# Edits to an antibody Fv directed at a DUF2849 domain-containing protein

The starting design is an antibody Fv whose VH and VL meet over a helix and adjoining loop of the target, a DUF2849 domain-containing protein from Alphaproteobacteria. All structures here are computed, and every effect on binding is a prediction drawn from them, not a measurement.

Target: MPNTAITANRLLDGFVIYLTAEGGWSEHLADAAVATTKERETELLAIAERVAKAGTVIGPYTFKVDAADGRAVPLGQRETLRTLGPSVRTDLGYQAATL

Starting design: VH: QVQLPESGPRLVKPSETLSLTCSVSGESISAGMKFWTWIRQHPGKGLEWIGNIHYRGYIFYSPSLKTRLTISIDTSKNQFYLRLNSATAADTAVYYCARLGRIPSPSSPPGLRLAVWGQGTTVTVSS VL: DIVMTQSPLSLPVTPGEPASISCRSSQSLLDIFVDNYSDWYLQKPGQSPQLLIYLTSNRASGVPDRFSGSGSGTYFTLKISRVEAEDVGVYYCMQSTQAPYTFGQGTKVEIK

Modelled complex:
């Protein structure tokens, strides 16, 4: 079973964000919680969905990562592209600058 | 018009390193949603994706070659490179560089595709 | 790794007749937002591969409308409504949903 993390978009500005182990959100994939079991993935997704019902983030979902070198790297094409820039703010590019 | 000529030695001795350069002209490799890609084709066989690199540091390797394979990029020369260590006769192939990318447009469908290919270079690994 | 399996591997055709090539993936190519990252490429004799279809059904620039793609999930089809002599070559499907990206084995289309 591959490792997974959780991403969403922030409602106010549409920025790509990642659920952290502390239950907050970060704009940086490096801060994302990585689930290594299905049980942990389910727990993290439940946290993300509860926050989405509160209306501050939208569209939380799990995605596969490779974490072999202590840094999560997305396996999916869509998720890789999301780390390279905000989905709605291409002029910022700030997320890709930390890679 | 974008072009991707491949270059490097066409004959490599066994155990030596296979090294190729892709020179990108007509666009910058240091911008956009572009993954600079190596693909090979063994004699009489199909296409095999080797790996790719994004200028901001994402590198993906084929698992079967990963232990021998290095892909790198030099943005100042607008080039990217393939190094395959410990070459064997099984590495004899035509090697292509290609751009896995998209045309930037509001109406362009998402997803990356290999719309631009080099002409290919044959590398033979033989004594 | 996602394995792409093409059928048939050899396809003799008569000009003017339709042709169809299928590709099956070992895992769904559908991402969470229902995009299927499946492409089709043609390698004409002596040439580099060229893009025909991307994202399952979008024709690349300059590709005639006799070529069409369809499918979802694990099963994808390339159709040529009326084969022409210039359509000979080897056709490859490819997935780019997740690394490592993988090609099918190829289907050799030739005039019989």
């Amino acid at each position: 079973m591959p490792n997974t993390a959780i991403t969403a978009n922030r409602l106010l500005d549409g920025f790509v964000i990642y659920l952290t182990a502390e239950g907050g959100w970060s704009e940086h994939l490096a801060d994302a919680a990585v689930a290594t079991t299905k049980e942990r993935e389910t727990e993290l997704l439940a946290i993300a969905e509860r926050v989405a019902k509160a209306g501050t983030v939208i569209g939380p979902y799990t995605f596969k990562v490779d974490a072999a070198d202590g840094r999560a790297v997305p396996l999916g094409q869509r998720e890789t592209l999301r780390t390279l820039g905000p989905s709605v703010r291409t002029d910022l590019g700030y997320q890709a600058a930390t890679l | 018009q974008v072009q991707l000529p491949e270059s490097g030695p066409r004959l490599v001795k066994p155990s030596e390193t296979l090294s190729l350069t892709c020179s990108v002209s007509g666009e910058s490799i240091s911008a956009g949603m572009k993954f600079w890609t190596w693909i090979r084709q063994h004699p009489g066989k199909g296409l095999e994706w080797i790996g790719n690199i994004h200028y901001r540091g994402y590198i993906f390797y084929s698992p079967s070659l990963k232990t021998r394979l290095t892909i790198s990029i030099d943005t100042s020369k607008n080039q990217f490179y393939l190094r395959l260590n410990s070459a064997t006769a099984a590495d004899t192939a035509v090697y292509y560089c290609a751009r896995l990318g998209r045309i930037p447009s509001p109406s362009s469908p998402p997803g990356l595709r290999l719309a631009v290919w080099g002409q290919g270079t044959t590398v033979t690994v033989s004594s | 790794d996602i394995v792409m399996t093409q059928s048939p591997l050899s396809l003799p055709v008569t000009p003017g007749e339709p042709a169809s090539i299928s590709c099956r993936s070992s895992q769904s190519l559908l991402d969470i937002f229902v995009d299927n990252y499946s492409d089709w490429y043609l390698q004409k004799p002596g040439q580099s591969p060229q893009l025909l279809i991307y994202l399952t059904s979008n024709r690349a620039s300059g590709v005639p409308d006799r070529f069409s793609g369809s499918g979802s999930g694990t099963y994808f089809t390339l159709k040529i409504s009326r084969v022409e002599a210039e359509d000979v070559g080897v056709y490859y499907c490819m997935q780019s949903t997740q690394a490592p990206y993988t090609f099918g084995q190829g289907t050799k289309v030739e005039i019989k």

Numbering runs sequentially along each chain rather than following an antibody scheme. VH M33, F35, H54, Y58 and F60 together cover target V73, P74 and the helix face formed by T80, L81, T83 and L84. VH L112, VL Y37 and CDR-L3 surround target Q77. CDR-L3 also lies along target L75, while CDR-L1 rests on target Y61 and forms salt bridges to R78.

Design 1. Model output for VL T97->L and A99->W, both in CDR-L3: improved binding. Both positions keep their backbone hydrogen bonds, to target Q77 and L75 respectively. The tryptophan adds packing against target L75 and a hydrogen bond to T80, a plausible source of the gain, since an indole offers both a broad face and an NH donor. VL Y101 gains a hydrogen bond to target Q77 as VL S96 loses one. This design becomes the running best.

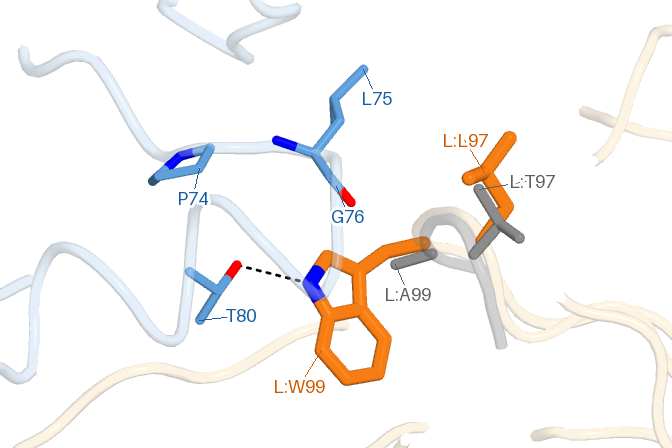
VL A99->W and T97->L near target L75, G76 and T80, with old side chains gray, new ones orange and target residues blue. Here and below, any dashes link polar atoms that lie close in one sampled model; the discussion ignores those that don't recur across predictions.

Design 2. Against the target, VH F35->L (CDR-H1) with R56->W (CDR-H2) makes for a far worse predicted binder. In the running best, VH F35 lies on target T80 and L84, and VH R56 on target A96. The variant cannot be placed reliably, so its contacts are unknown. Leucine may cover the helix less well than a ring, but either edit could be responsible.

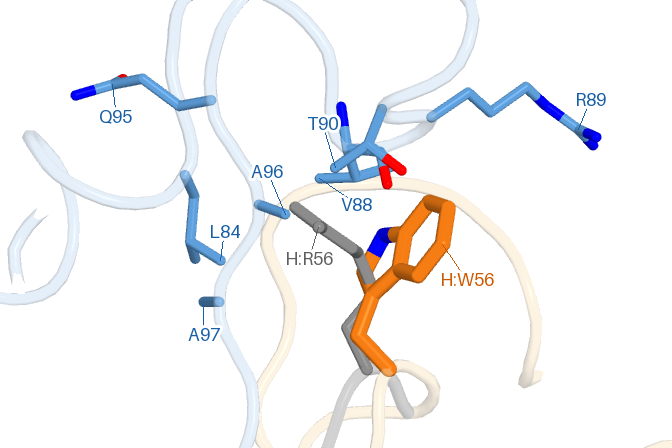
VH R56->W, overlaid on the earlier pose, near target L84, Q95 and A96.

Design 3. The binder is altered by VH L112->Q (CDR-H3) and VL Q98->S (CDR-L3). Its modelled grip is thereby greatly loosened, and no dependable pose emerges. VH L112 sits against target Q77 and L81, and VL Q98 against target L75. A polar amide and a short serine probably make poor partners for these leucines.

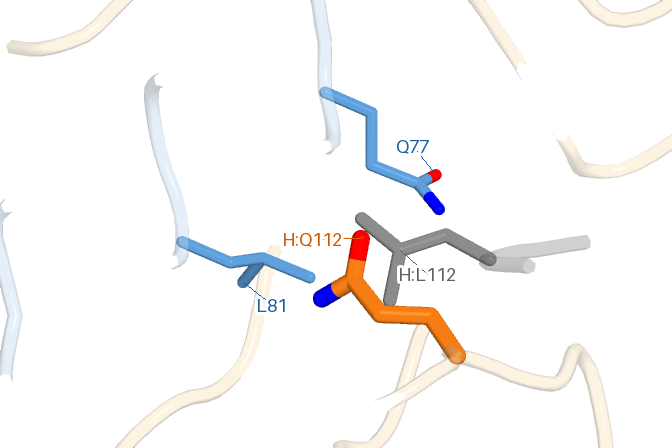
VH L112->Q beside target Q77 and L81.

Design 4. Bottom line on VH F35->L, R56->K and I59->T: much poorer predicted binding, with an unresolved pose. Lysine preserves the charge at VH 56, and VH I59 in CDR-H2 has no lasting target contact to lose. Suspicion therefore falls on removing the VH F35 ring from target T80 and L84, as in design 2, although that edit is not isolated.

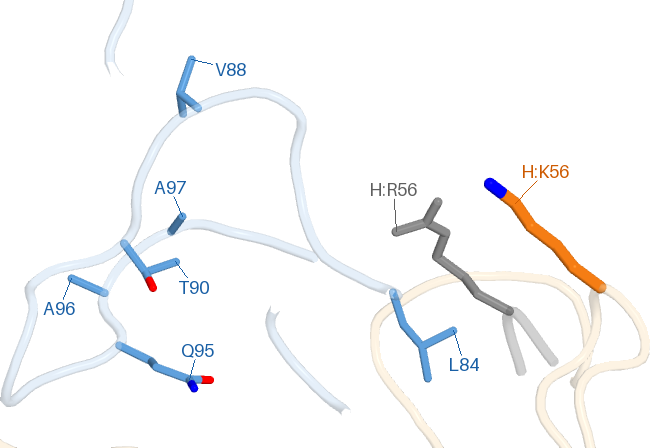
VH R56->K near target L84, Q95 and A96.

Design 5. The VH H54->W, L112->D variant probably binds far worse, according to the model. No trustworthy complex is obtained. Tryptophan may be too bulky where VH H54, in CDR-H2, meets target L84, and aspartate would bring a charge to the nonpolar contact with target L81.

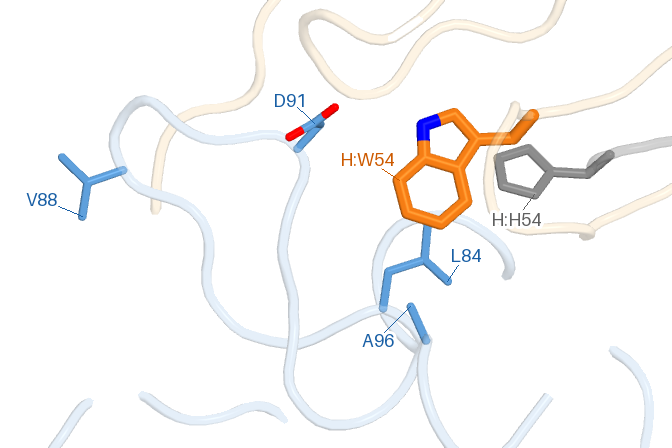
VH H54->W near target L84, V88 and A96.

Design 6. From what the model says, VH R56->L with VL D31->N and F33->W (CDR-L1) likely diminishes binding sharply. Asparagine cannot reproduce the salt bridge from VL D31 to target R78, and tryptophan enlarges the ring lying against target Y61 and R78. VH 56, next to target A96, also loses its charge. With the pose uncertain, these effects cannot be separated.

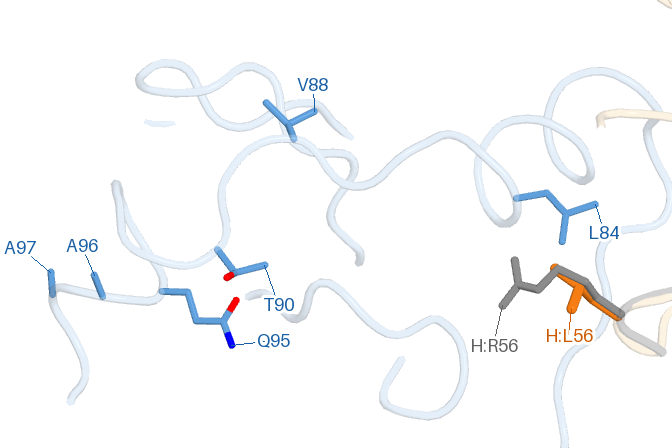
VH R56->L near target L84, Q95 and A96.

Design 7. Model output for VH I59->L, VH F60->W and VL F33->R: severely impaired binding. No reliable placement is found. VH F60, in CDR-H2, fits against target V73 and T80, where a larger ring may crowd. Arginine at VL 33 would put a positive charge beside target R78, presumably an unfavorable pairing.

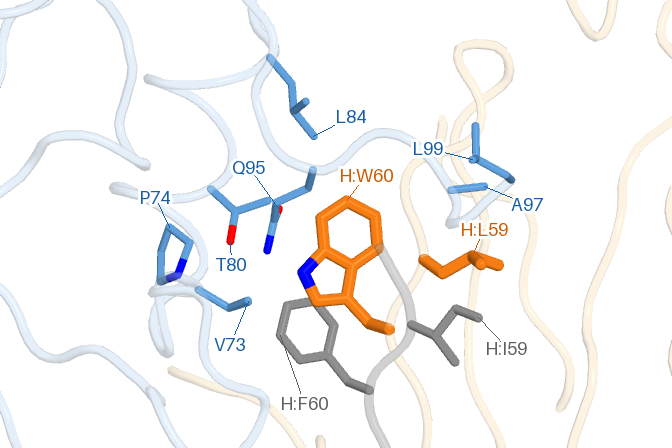
VH F60->W and I59->L near target V73, P74 and T80.

Design 8. Against the target, VH G111->D (CDR-H3) with VL L97->I makes for a worse predicted binder. The aspartate only grazes target Q77 and R78, forming no salt bridge. VL 97 loses its backbone hydrogen bond to target Q77, and VL Y37 no longer packs there. Isoleucine may disturb the loop, though branching alone is an inadequate explanation, because the original branched threonine kept that bond.

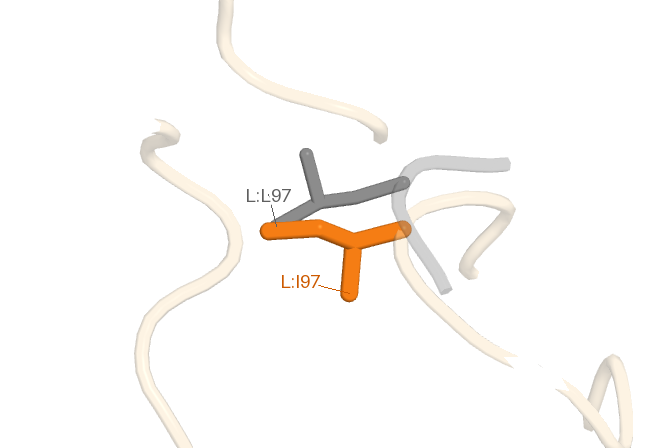
VL L97->I, with no target residue close enough to be drawn.

Design 9. The binder is altered by VH G32->A (CDR-H1), VH Y58->N (CDR-H2) and VL Q98->Y. Its predicted grip stays about as it was, in a shifted pose. Asparagine gives up the tyrosine's packing on target V73, P74, T80 and L84 and its hydrogen bond to T83, while the alanine merely brushes target L81 and L84. VL L97 also loses its backbone bond to target Q77. VL Y98, however, extends from target L75 to K64 and G76, which may compensate. The edits are not retained.

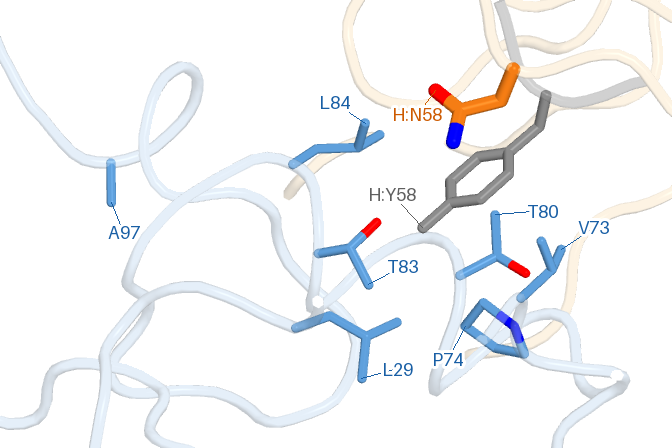
VH Y58->N near target V73, P74, T80, T83 and L84.

Design 10. Bottom line on VH Y58->L, VH L112->Q and VL Y37->R (CDR-L1): much poorer predicted binding, without a credible pose. VH L112 and VL Y37 both flank target Q77, so that site is changed from both chains at once. This may matter more than losing VH Y58, whose replacement is tolerated in design 9.

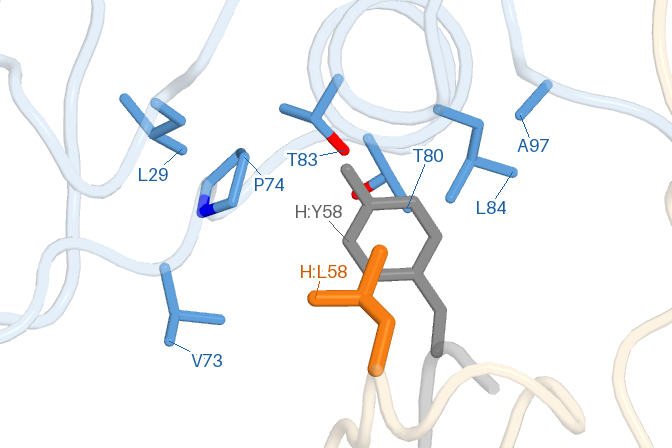
VH Y58->L near target V73, T80, T83 and L84.

Design 11. The VH Y55->F (CDR-H2), VL I32->F (CDR-L1) variant probably binds about equally in the model. Neither ring at VH 55 holds a stable target contact, and phenylalanine at VL 32 rests on target Y61 as isoleucine does. VH Y58 adds packing on target T83, with no evident benefit. The running best remains design 1.

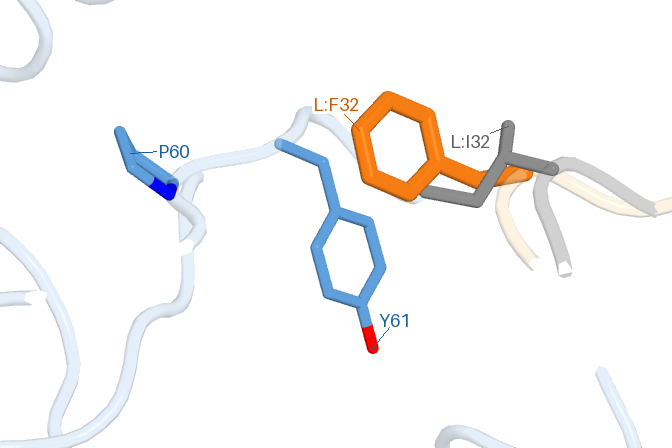
VL I32->F beside target P60 and Y61.

Design 12. From what the model says, VH F35->H with Y58->F likely weakens binding greatly. The arrangement of the complex becomes uncertain. Histidine offers target T80 and L84 a smaller, more polar ring, and phenylalanine lacks the hydroxyl for a hydrogen bond to target T83. Since design 9 survives without that bond, VH 35 is the likelier cause.

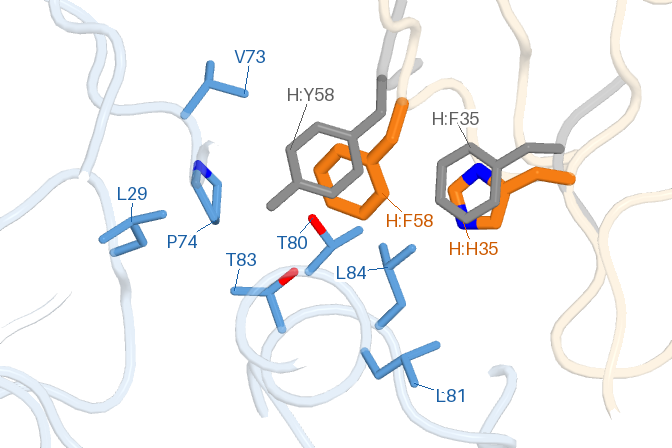
VH Y58->F and F35->H near target T80, L81, T83 and L84.

Design 13. Model output for VH F35->I, VH L112->Y and VL D31->E: strongly impaired binding, with no settled pose. Glutamate keeps the charge that pairs with target R78 but lengthens its reach. The VH edits remove a ring from target T80 and L84 and add one beside Q77 and L81, suggesting that the helix needs a particular shape as well as hydrophobicity.

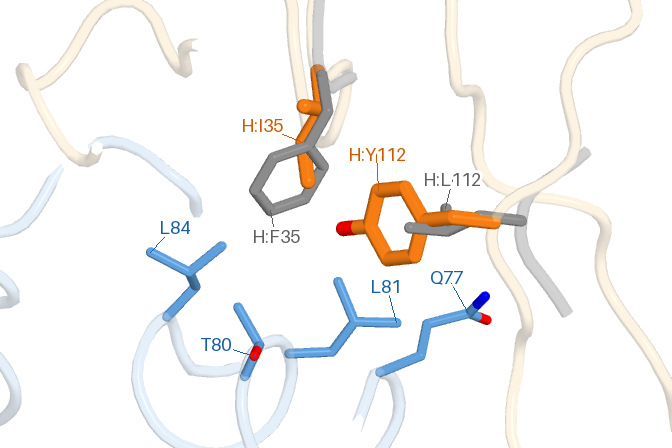
VH L112->Y and F35->I, overlaid on the earlier pose, near target Q77, T80, L81 and L84.

Design 14. Against the target, VH Y58->R, VH F60->M and VL D31->F make for a far worse predicted binder. Both rings covering target V73 and T80 give way to flexible side chains, and the acid facing target R78 is removed. The variant cannot be positioned with confidence, and the losses may be cumulative.

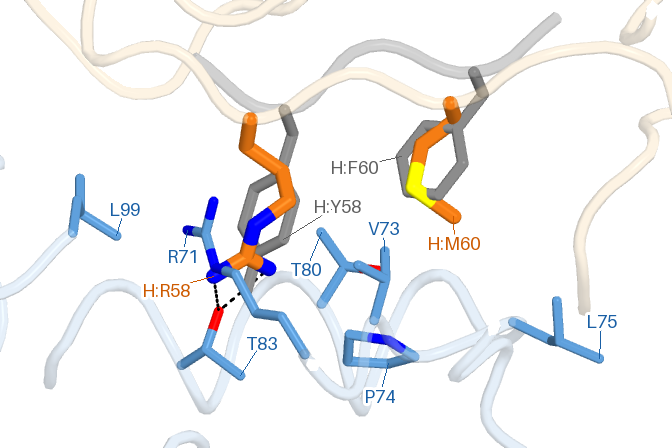
VH Y58->R and F60->M near target V73, P74, T80 and T83.

Design 15. The binder is altered by VH G111->V and by VL Q98->E and Y101->F in CDR-L3. Its predicted grip is thereby greatly tightened, and the pose shifts. Glutamate keeps the packing on target L75 and adds a salt bridge to K64, which neutral glutamine cannot form. VL 101 exchanges a hydrogen bond to target Q77 for packing, while valine, like glycine, only skims that residue. The charge pair is an attractive but unisolated explanation. This design becomes the running best.

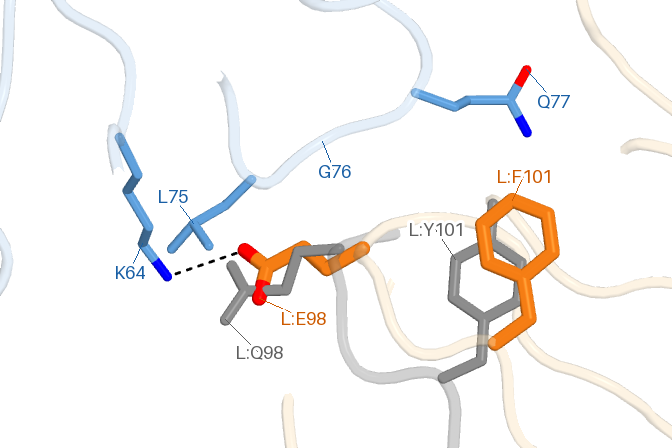
VL Q98->E and Y101->F near target K64, L75, G76 and Q77.

Design 16. Bottom line on VH Y58->R with VH R102->L and L112->I (CDR-H3): poorer predicted binding. Isoleucine preserves the backbone hydrogen bond to target Q77 and the packing on Q77 and L81, and VH L102 gains a contact with target V88. Arginine, however, makes only glancing contact with the patch the tyrosine covers and loses the bond to target T83, probably outweighing that gain.

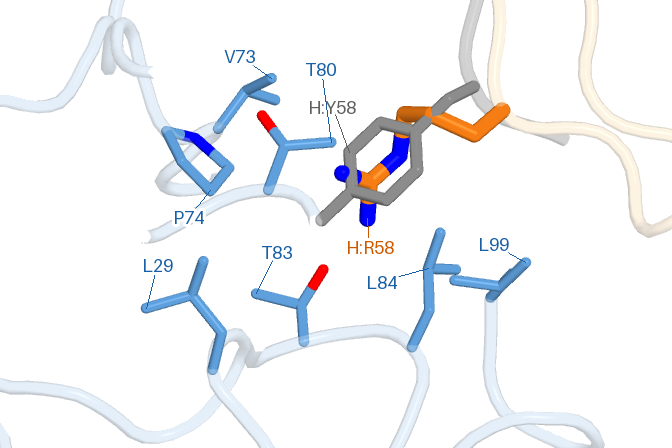
VH Y58->R near target V73, P74, T80, T83 and L99.

Design 17. The VH M33->Q (CDR-H1), VH R102->P, VL D35->G (CDR-L1) variant probably binds better, as modelled. Glutamine keeps methionine's contact with target L81, trades L84 for S87, and hydrogen-bonds to the G85 backbone, which suits an amide at the helix end. VH 102 and VL 35 have no persistent target contact in this design or in design 15. VH S108 gains a backbone hydrogen bond to target R78, and VH P109 settles on target L81 and R82, perhaps because the new proline reshapes CDR-H3. VL I32 leaves target Y61. These edits are retained.

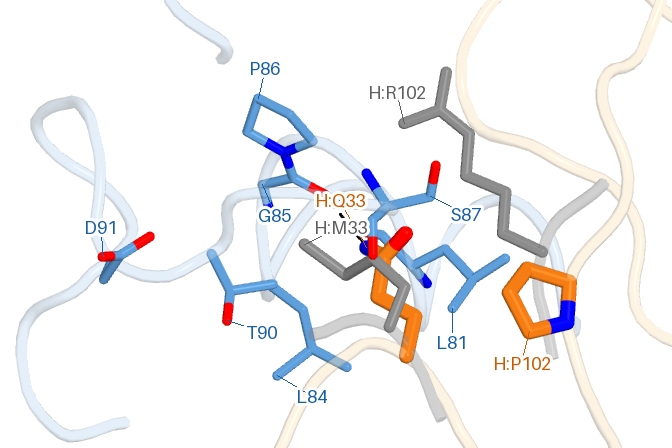
VH M33->Q and R102->P near target L81, L84, G85 and S87.

Design 17 is the best overall, combining the edits of designs 1, 15 and 17. Its interface is modelled with confidence, and it is predicted to bind far better than the starting design.

Final design: VH: QVQLPESGPRLVKPSETLSLTCSVSGESISAGQKFWTWIRQHPGKGLEWIGNIHYRGYIFYSPSLKTRLTISIDTSKNQFYLRLNSATAADTAVYYCARLGPIPSPSSPPVLRLAVWGQGTTVTVSS VL: DIVMTQSPLSLPVTPGEPASISCRSSQSLLDIFVGNYSDWYLQKPGQSPQLLIYLTSNRASGVPDRFSGSGSGTYFTLKISRVEAEDVGVYYCMQSLEWPFTFGQGTKVEIK

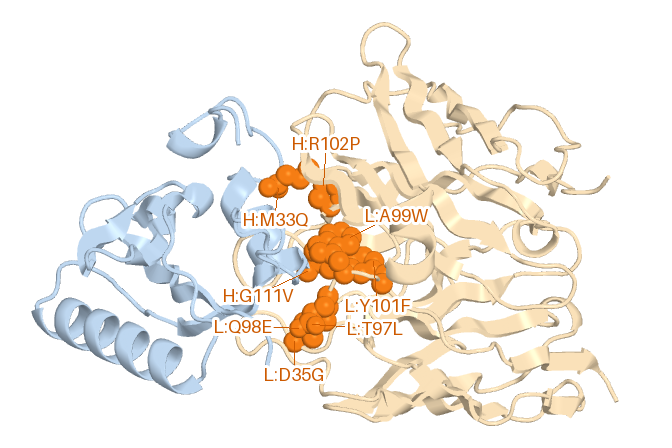
The final complex, with the target pale blue, the binder pale orange and side chains that differ from the start as orange spheres.

Although edits are only ever tested in combination, the predictions favor aromatic cover for target V73, T80 and L84, from VH F35, F60 and, less strictly, Y58. They favor an aliphatic residue at VH 112 against target Q77 and L81, and intact backbone hydrogen bonds from CDR-L3 to target L75 and Q77. The preferred set also includes tryptophan at VL 99 for target L75 and T80, glutamate at VL 98 for K64, phenylalanine at VL 101 for Q77, and glutamine at VH 33 for the G85 backbone. The predictions disfavor combinations that replace VH F35 or F60, put a polar or aromatic residue at VH 112, or alter VL D31, F33 or Y37 around target Q77 and R78.